A tyrosine on one strand of the target, a DUF551 domain-containing protein from Escherichia coli, offers a binder both a ring to lean on and a hydroxyl for hydrogen bonding. The rest of the site is largely nonpolar, made of strands and loops that include a proline-rich tail. An 86-residue minibinder lays two helices across it.

Target sequence: MLQSQSEQPQNAQQNIPENIPGGNSPVIPEGWINCSDRMPEDTKMLLAFSQGKIVAAYWNWVINPIDYKKYRAFTYLSGYILDDVTHWMPLPEPPL

Starting binder: MSKKIERFAFEIVIVFRVAYGAVGIRGKKNAALALNSAKEQLLAMFPDPKEGLREFREFKRIYYKKMSPGDQKAIDRIIKFLEELN

Co-folded model of the target and the binder:
């Protein structure tokens, strides 16, 4: 499930297991932002946490193909939709 | 080279440039995570690395001399990564 949904866009709803207790609870590095607390404000590249994977991604403008309106979604670098993002972190900019 | 692949190539160049320019302990850790993800996404786009290598060599042929030294290094690193898979 994670493989196909992490690597290719899917517009299907997915269940996210919220309660997977274990001795390895802190798999998310400190400093990550919970999507329920705050979403990104720009379209700059970021790190997204999706179903146990860290993904270089965007909080992007995406066109709804039915009504042609723009909406925001996380996407892979390819532009495909990245589902089930729970946390994100800004990517630091390098020196020029 | 299609427009979709061209845009994707520019995005991969950005990650490689950022990763090799990162400073500080936290910056370098985040850069390594981003780089690993970009490599995985590159292989997802081109399951056959020979196809990816062909596309990035064409991208280099078109854009290399028009780009900054940092981007040029990034392109060279991407190509080396793909070559090492073959």
């Amino acid at each position: 499930m994670l493989q196909s949904q992490s690597e290719q866009p899917q517009n299907a709803q997915q269940n996210i297991p919220e309660n997977i207790p274990g001795g390895n609870s802190p798999v998310i590095p400190e400093g990550w932002i919970n999507c329920s607390d705050r979403m990104p404000e720009d379209t700059k590249m970021l790190l997204a946490f999706s179903q146990g994977k860290i993904v270089a991604a965007y909080w992007n403008w995406v066109i709804n193909p039915i009504d042609y309106k723009k909406y925001r979604a996380f996407t892979y670098l390819s532009g495909y939709i990245l589902d089930d993002v729970t946390h994100w972190m800004p990517l630091p900019e390098p020196p020029l | 080279m299609s427009k979709k692949i061209e845009r994707f190539a520019f995005e991969i160049v950005i990650v490689f440039r950022v990763a090799y320019g990162a400073v500080g302990i936290r910056g370098k850790k985040n850069a390594a995570l981003a780089l690993n993800s970009a490599k995985e996404q590159l292989l997802a786009m081109f399951p056959d690395p020979k196809e990816g290598l062909r596309e990035f060599r064409e991208f280099k042929r078109i854009y290399y001399k028009k780009m900054s030294p940092g981007d040029q290094k990034a392109i060279d690193r991407i190509i080396k990564f793909l070559e090492e898979l073959n």

All structures here are modelled, and the effects on binding are estimates that no experiment has tested. Each mutant is made from the running best, initially the starting binder, and compared with it.

## S37V

Binder S37, in helix 2, touches target V55 and A56 and hydrogen bonds to the A56 backbone. Judged against the running best, the S37V mutant's predicted hold on the target is looser. It has no reliable pose, so its contacts are unknown. Valine lacks a hydroxyl, and losing that bond to the strand is a plausible cost.

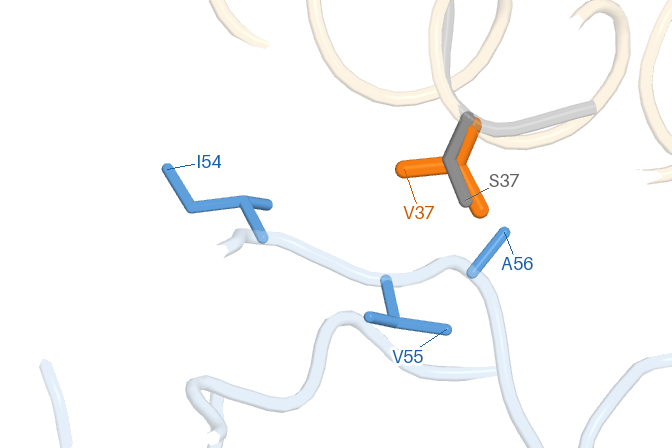
S37V laid onto the earlier pose, with the old side chain gray, the new one orange, and target I54, V55 and A56 blue. Only one of the repeated predictions is pictured each time, with dashes for its possible hydrogen bonds; the description keeps to bonds found in a majority of the models.

## A44M

Binder A44, further along helix 2, makes no consistent contact with the target. Bearing the A44M replacement, the binder is predicted to bind far more strongly, and it becomes the running best. M44 rests against target Y76, and binder R17 gains hydrogen bonds to the backbone of target P95 and L96. The long, flexible methionine probably reaches an aromatic surface that alanine cannot.

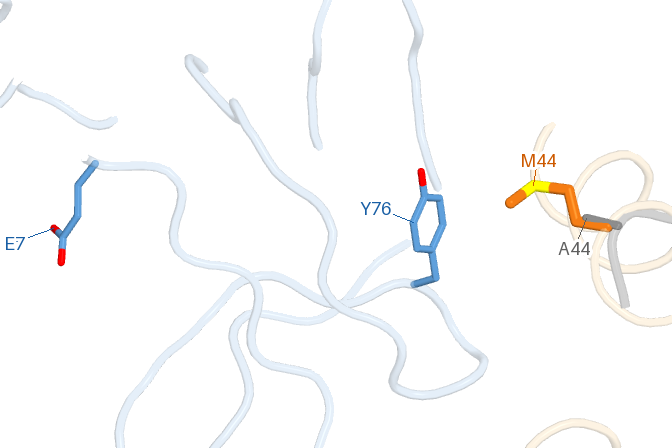
A44M with target E7 and Y76.

## F8G

Binder F8, in helix 1, lies against the target loop residues L77 and S78. The F8G mutant is expected to engage the target far less strongly than the running best does. No dependable pose emerges. Glycine removes the side chain and makes the backbone more flexible, and either change could matter in this design.

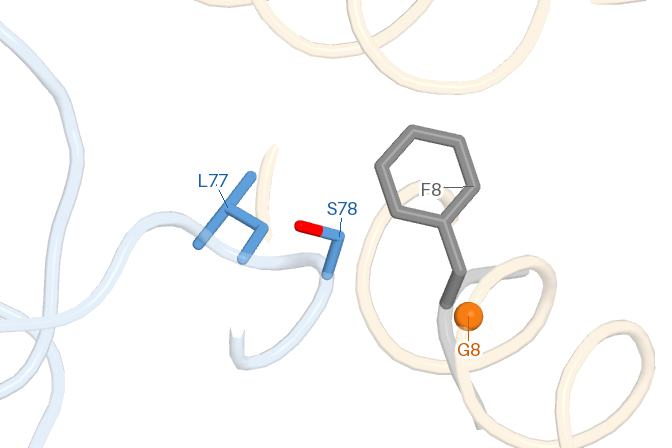
F8G laid onto the earlier pose, with target L77 and S78.

## E11D

Binder E11, in helix 1, touches target Y58 and L77 and hydrogen bonds to Y58. E11D is a predicted gain for binding and is carried forward. D11 keeps these interactions and adds target M45. Elsewhere, binder A34 meets target L47, while binder F8 loses target S78. The shorter acid may let the helix settle closer without giving up the bond to the tyrosine.

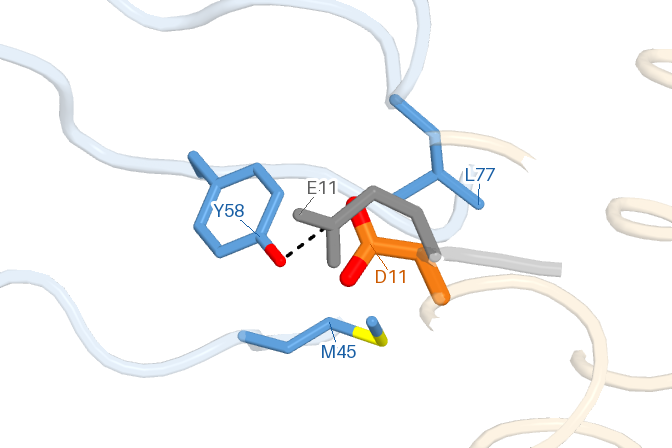
E11D with target M45, Y58 and L77.

## R26L

Binder R26, in helix 1, contacts target E30. Against the running best, R26L likely ties on predicted binding, so it is set aside. L26 meets target M89 and P92. Binder A22 and I25 also reach that proline, and binder V15 reaches target A56. The new nonpolar packing may only repay the loss of an arginine beside an acidic partner.

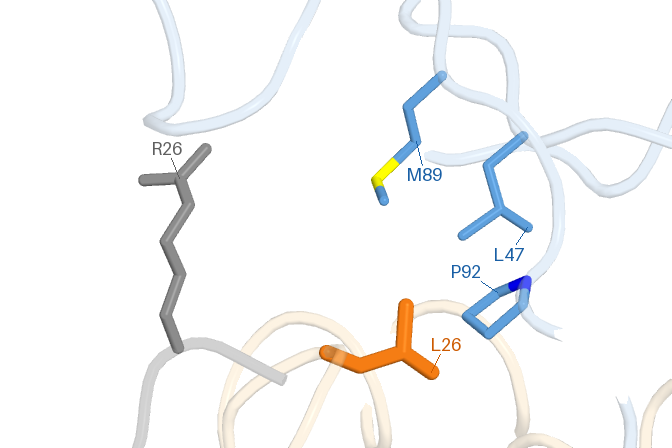
R26L, with the old binder laid onto the new pose, near target L47, M89 and P92.

## F8N and M44L

Binder F8 now touches target L77, and binder M44 touches target Y76. Judged against the running best, the modelled hold of the mutant with F8N and M44L is far looser. It cannot be placed reliably on the target. Polar asparagine may suit the leucine surface poorly, and L44 may lack methionine's reach, but the two effects cannot be separated.

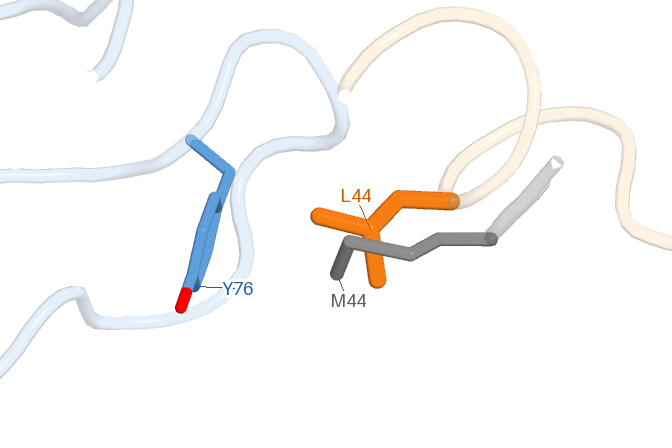
M44L laid onto the earlier pose, with target Y76.

## G21I

Binder G21, in helix 1, only grazes target P95. With the G21I replacement, the binder is predicted to bind far less strongly. I21 does contact target P94, so the contacts alone do not explain the loss. Perhaps glycine leaves room for the proline-rich tail, which a branched side chain would crowd.

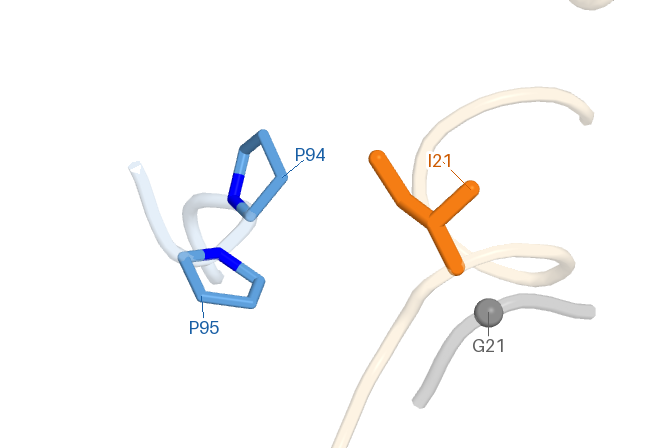
G21I with target P94 and P95.

## A34F

Binder A34, in helix 2, sits against the target strand residue L47. The A34F mutant is computed to engage the target far less strongly than the running best does. F34 still touches L47 but finds no additional partner. A large, rigid ring may be the wrong shape for this space, although the contacts do not establish that.

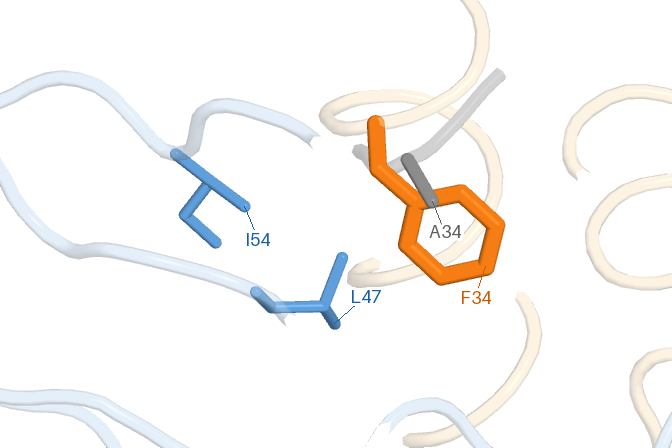
A34F with target L47 and I54.

## S37T and M44L

In helix 2, binder S37 touches target V55 and bonds to the backbone of target A56, while binder M44 leans on target Y76. Together, S37T and M44L are a large predicted loss for binding, and the pose is uncertain. Threonine keeps a hydroxyl but adds a branch that may fit poorly beside the strand. M44L has now appeared in two losing pairs, though neither isolates its effect.

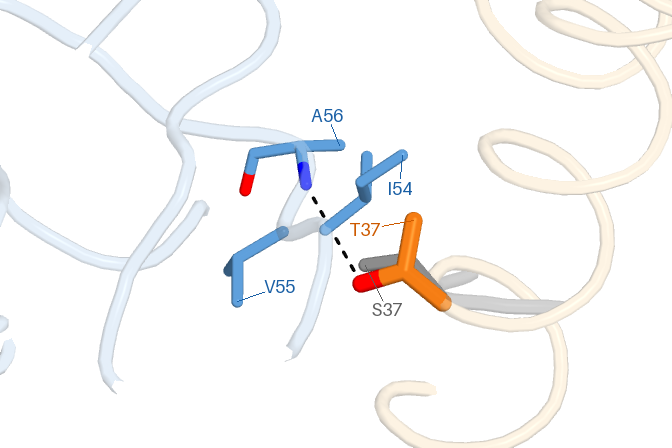
S37T with target I54, V55 and A56.

## F8V

F8V puts a small, branched side chain where the binder's ring meets target L77. Against the running best, it likely loses on predicted binding. V8 still touches L77, but binder M45 loses contact with target S78. Valine may preserve part of the nonpolar packing while supporting the neighbouring contacts less well.

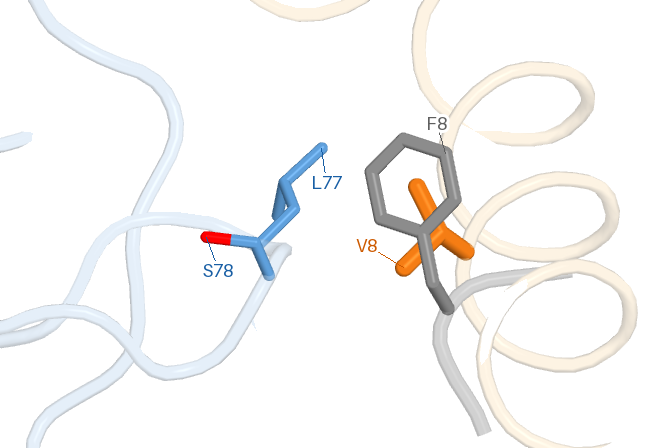
F8V with target L77 and S78.

## F8Y

F8Y adds a hydroxyl to the same binder ring beside target L77. Compared with the running best, this mutant's predicted hold is much looser. Y8 touches target L77 and S78, but binder D11, M44 and M45 lose their contacts with target L77, Y76 and S78, respectively. Accommodating the hydroxyl seems to disturb packing on both helices.

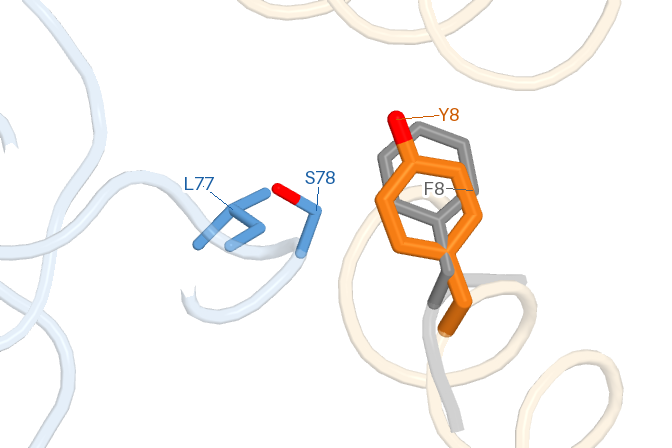
F8Y with target L77 and S78.

## R26L and A34L

Binder R26 contacts target E30, and binder A34 contacts target L47. Bearing both R26L and A34L, the binder is expected to bind far more strongly, and it becomes the running best.

L26 lies against target M89 and P92, and L34 spans target L47 and I54. The pose shifts, bringing binder V15, I25 and N30 against target A56, P92 and I54, respectively. Binder D11 stops packing against target Y58, and binder S37 loses its bond to the backbone of target A56.

Since R26L alone ties in this same background, adding A34L makes the difference, although it may need L26 to do so. Leucine plausibly fills space that alanine leaves empty, in a shape that phenylalanine cannot adopt.

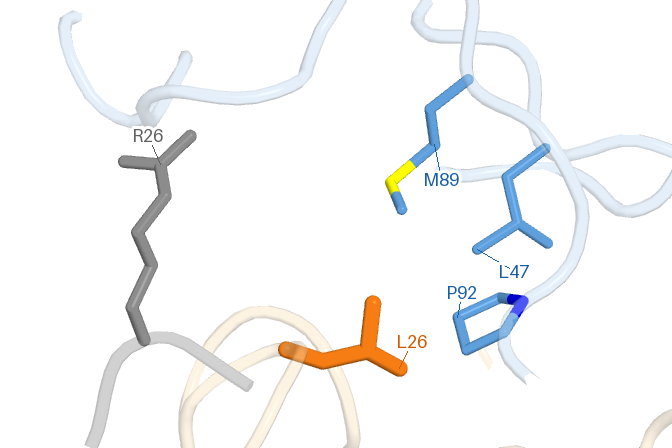
R26L, with the old binder laid onto the new pose, beside target L47, M89 and P92.

## F8P

In the shifted pose, binder F8 still touches target L77. The F8P mutant is predicted to engage the target about as strongly as the running best does, and F8 stays. P8 has no consistent target contact. Binder L26 gains target L47 and binder M45 gains target L77, while binder V18 loses target P94.

The tie is surprising, since proline often disrupts helices. Binder M45 may compensate for the missing ring, or the two added leucines may make the interface less dependent on position 8.

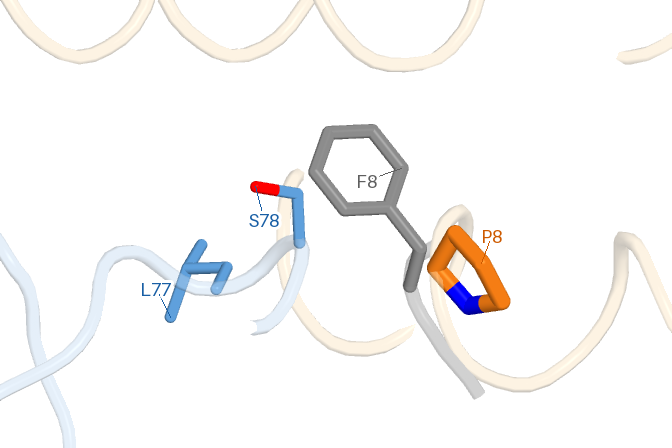
F8P with target L77 and S78.

## L34K

Binder L34 rests on target L47 and I54. L34K is a large computed loss for binding, and the mutant has no trustworthy pose. Lysine would bring a charge against two nonpolar side chains, probably giving up its surrounding water with no partner to compensate.

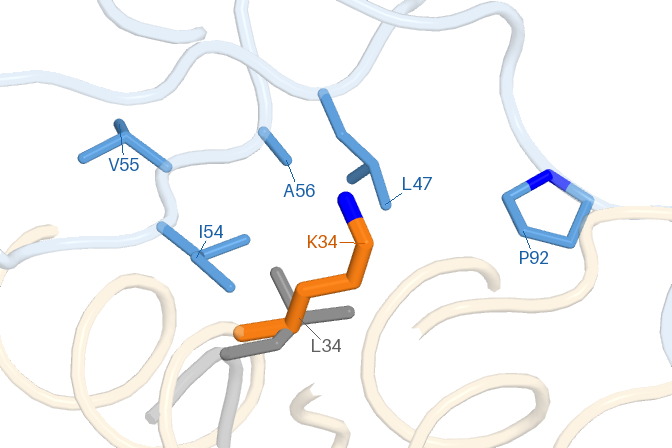
L34K laid onto the earlier pose, with target L47, I54, V55, A56 and P92.

## G21M and S37Y

Binder G21 lightly brushes target P95, while binder S37 touches target V55 and now bonds to the backbone of target I54. Against the running best, G21M with S37Y likely loses on predicted binding, and by a wide margin.

M21 meets target P95, and Y37 touches target V55 and A56 and bonds to the A56 backbone. However, the pose shifts, and binder F8, V15 and V18 lose target L77, M45 and P94, respectively. Bulk at either replaced position could be levering helix 1 away.

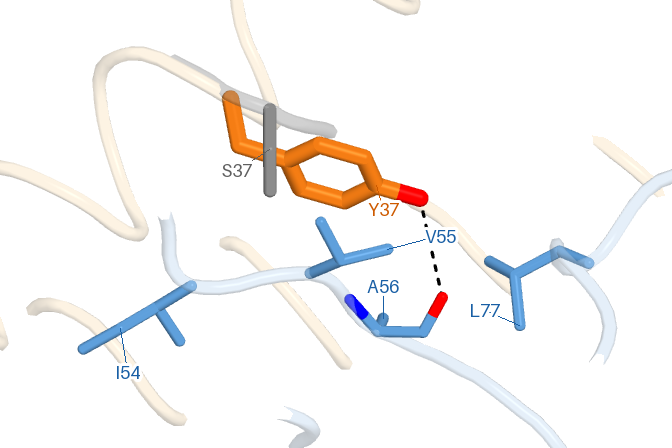
S37Y with target I54, V55, A56 and L77.

## K29Y and N30Y

Early in helix 2, binder K29 has no lasting target contact, and binder N30 touches target I54. Judged against the running best, the predicted hold with K29Y and N30Y is far looser.

Y29 finds no steady partner, while Y30 reaches target P29 and W32 in a shifted pose. Binder D11 regains packing on target Y58, and binder S37 its bond to target A56, but binder V15, R17 and V18 lose target A56, P94 and L91, respectively. The rearrangement probably costs helix 1 more than it returns, though neither tyrosine can be singled out.

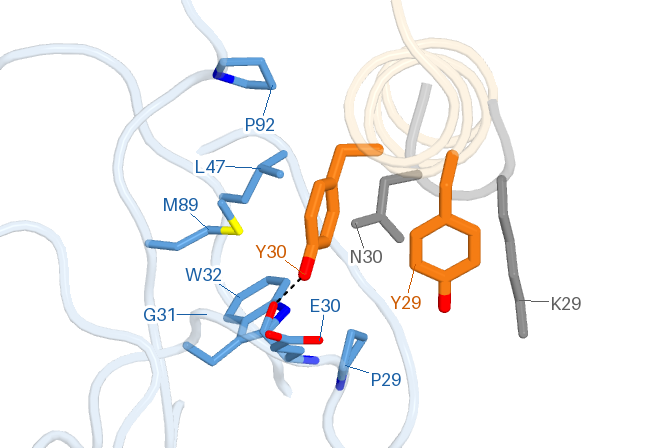
N30Y and K29Y, with the old binder laid onto the new pose, near target residues including P29, W32 and L47.

## The best design and its site

The best design carries A44M, E11D, R26L and A34L. It is predicted to bind far better than the starting binder, with a confidently modelled interface.

Final binder: MSKKIERFAFDIVIVFRVAYGAVGILGKKNAALLLNSAKEQLLMMFPDPKEGLREFREFKRIYYKKMSPGDQKAIDRIIKFLEELN

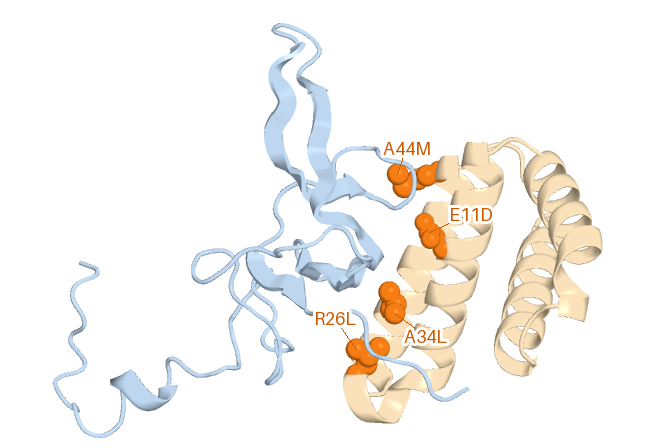
The whole final complex, with the target pale blue, the binder pale orange, and side chains that differ from the start as orange spheres.

The predictions favor well-fitted nonpolar packing from both helices, supported by polar contacts. On helix 1, they favor a short acid at position 11, bonding to target Y58. Binder V15 covers target M45 and A56, while binder V18, I25 and L26 line the target's tail, although L26 brings no gain alone. Phenylalanine is the safest choice at binder position 8, matched only by proline in the design with both added leucines.

On helix 2, they favor leucine at 34 against target L47 and I54, a small hydrogen-bonding serine at 37 beside the strand, and methionine at 44 against target Y76. Binder Q41 bonds to the backbone of target A56 and L77, and binder E40 forms a salt bridge with target K53, though no mutant tests either.

The predictions argue against phenylalanine or lysine at binder position 34, valine at 37, and a bulky side chain such as isoleucine in place of G21. More broadly, they disfavor added bulk that wins a local contact while displacing packing elsewhere.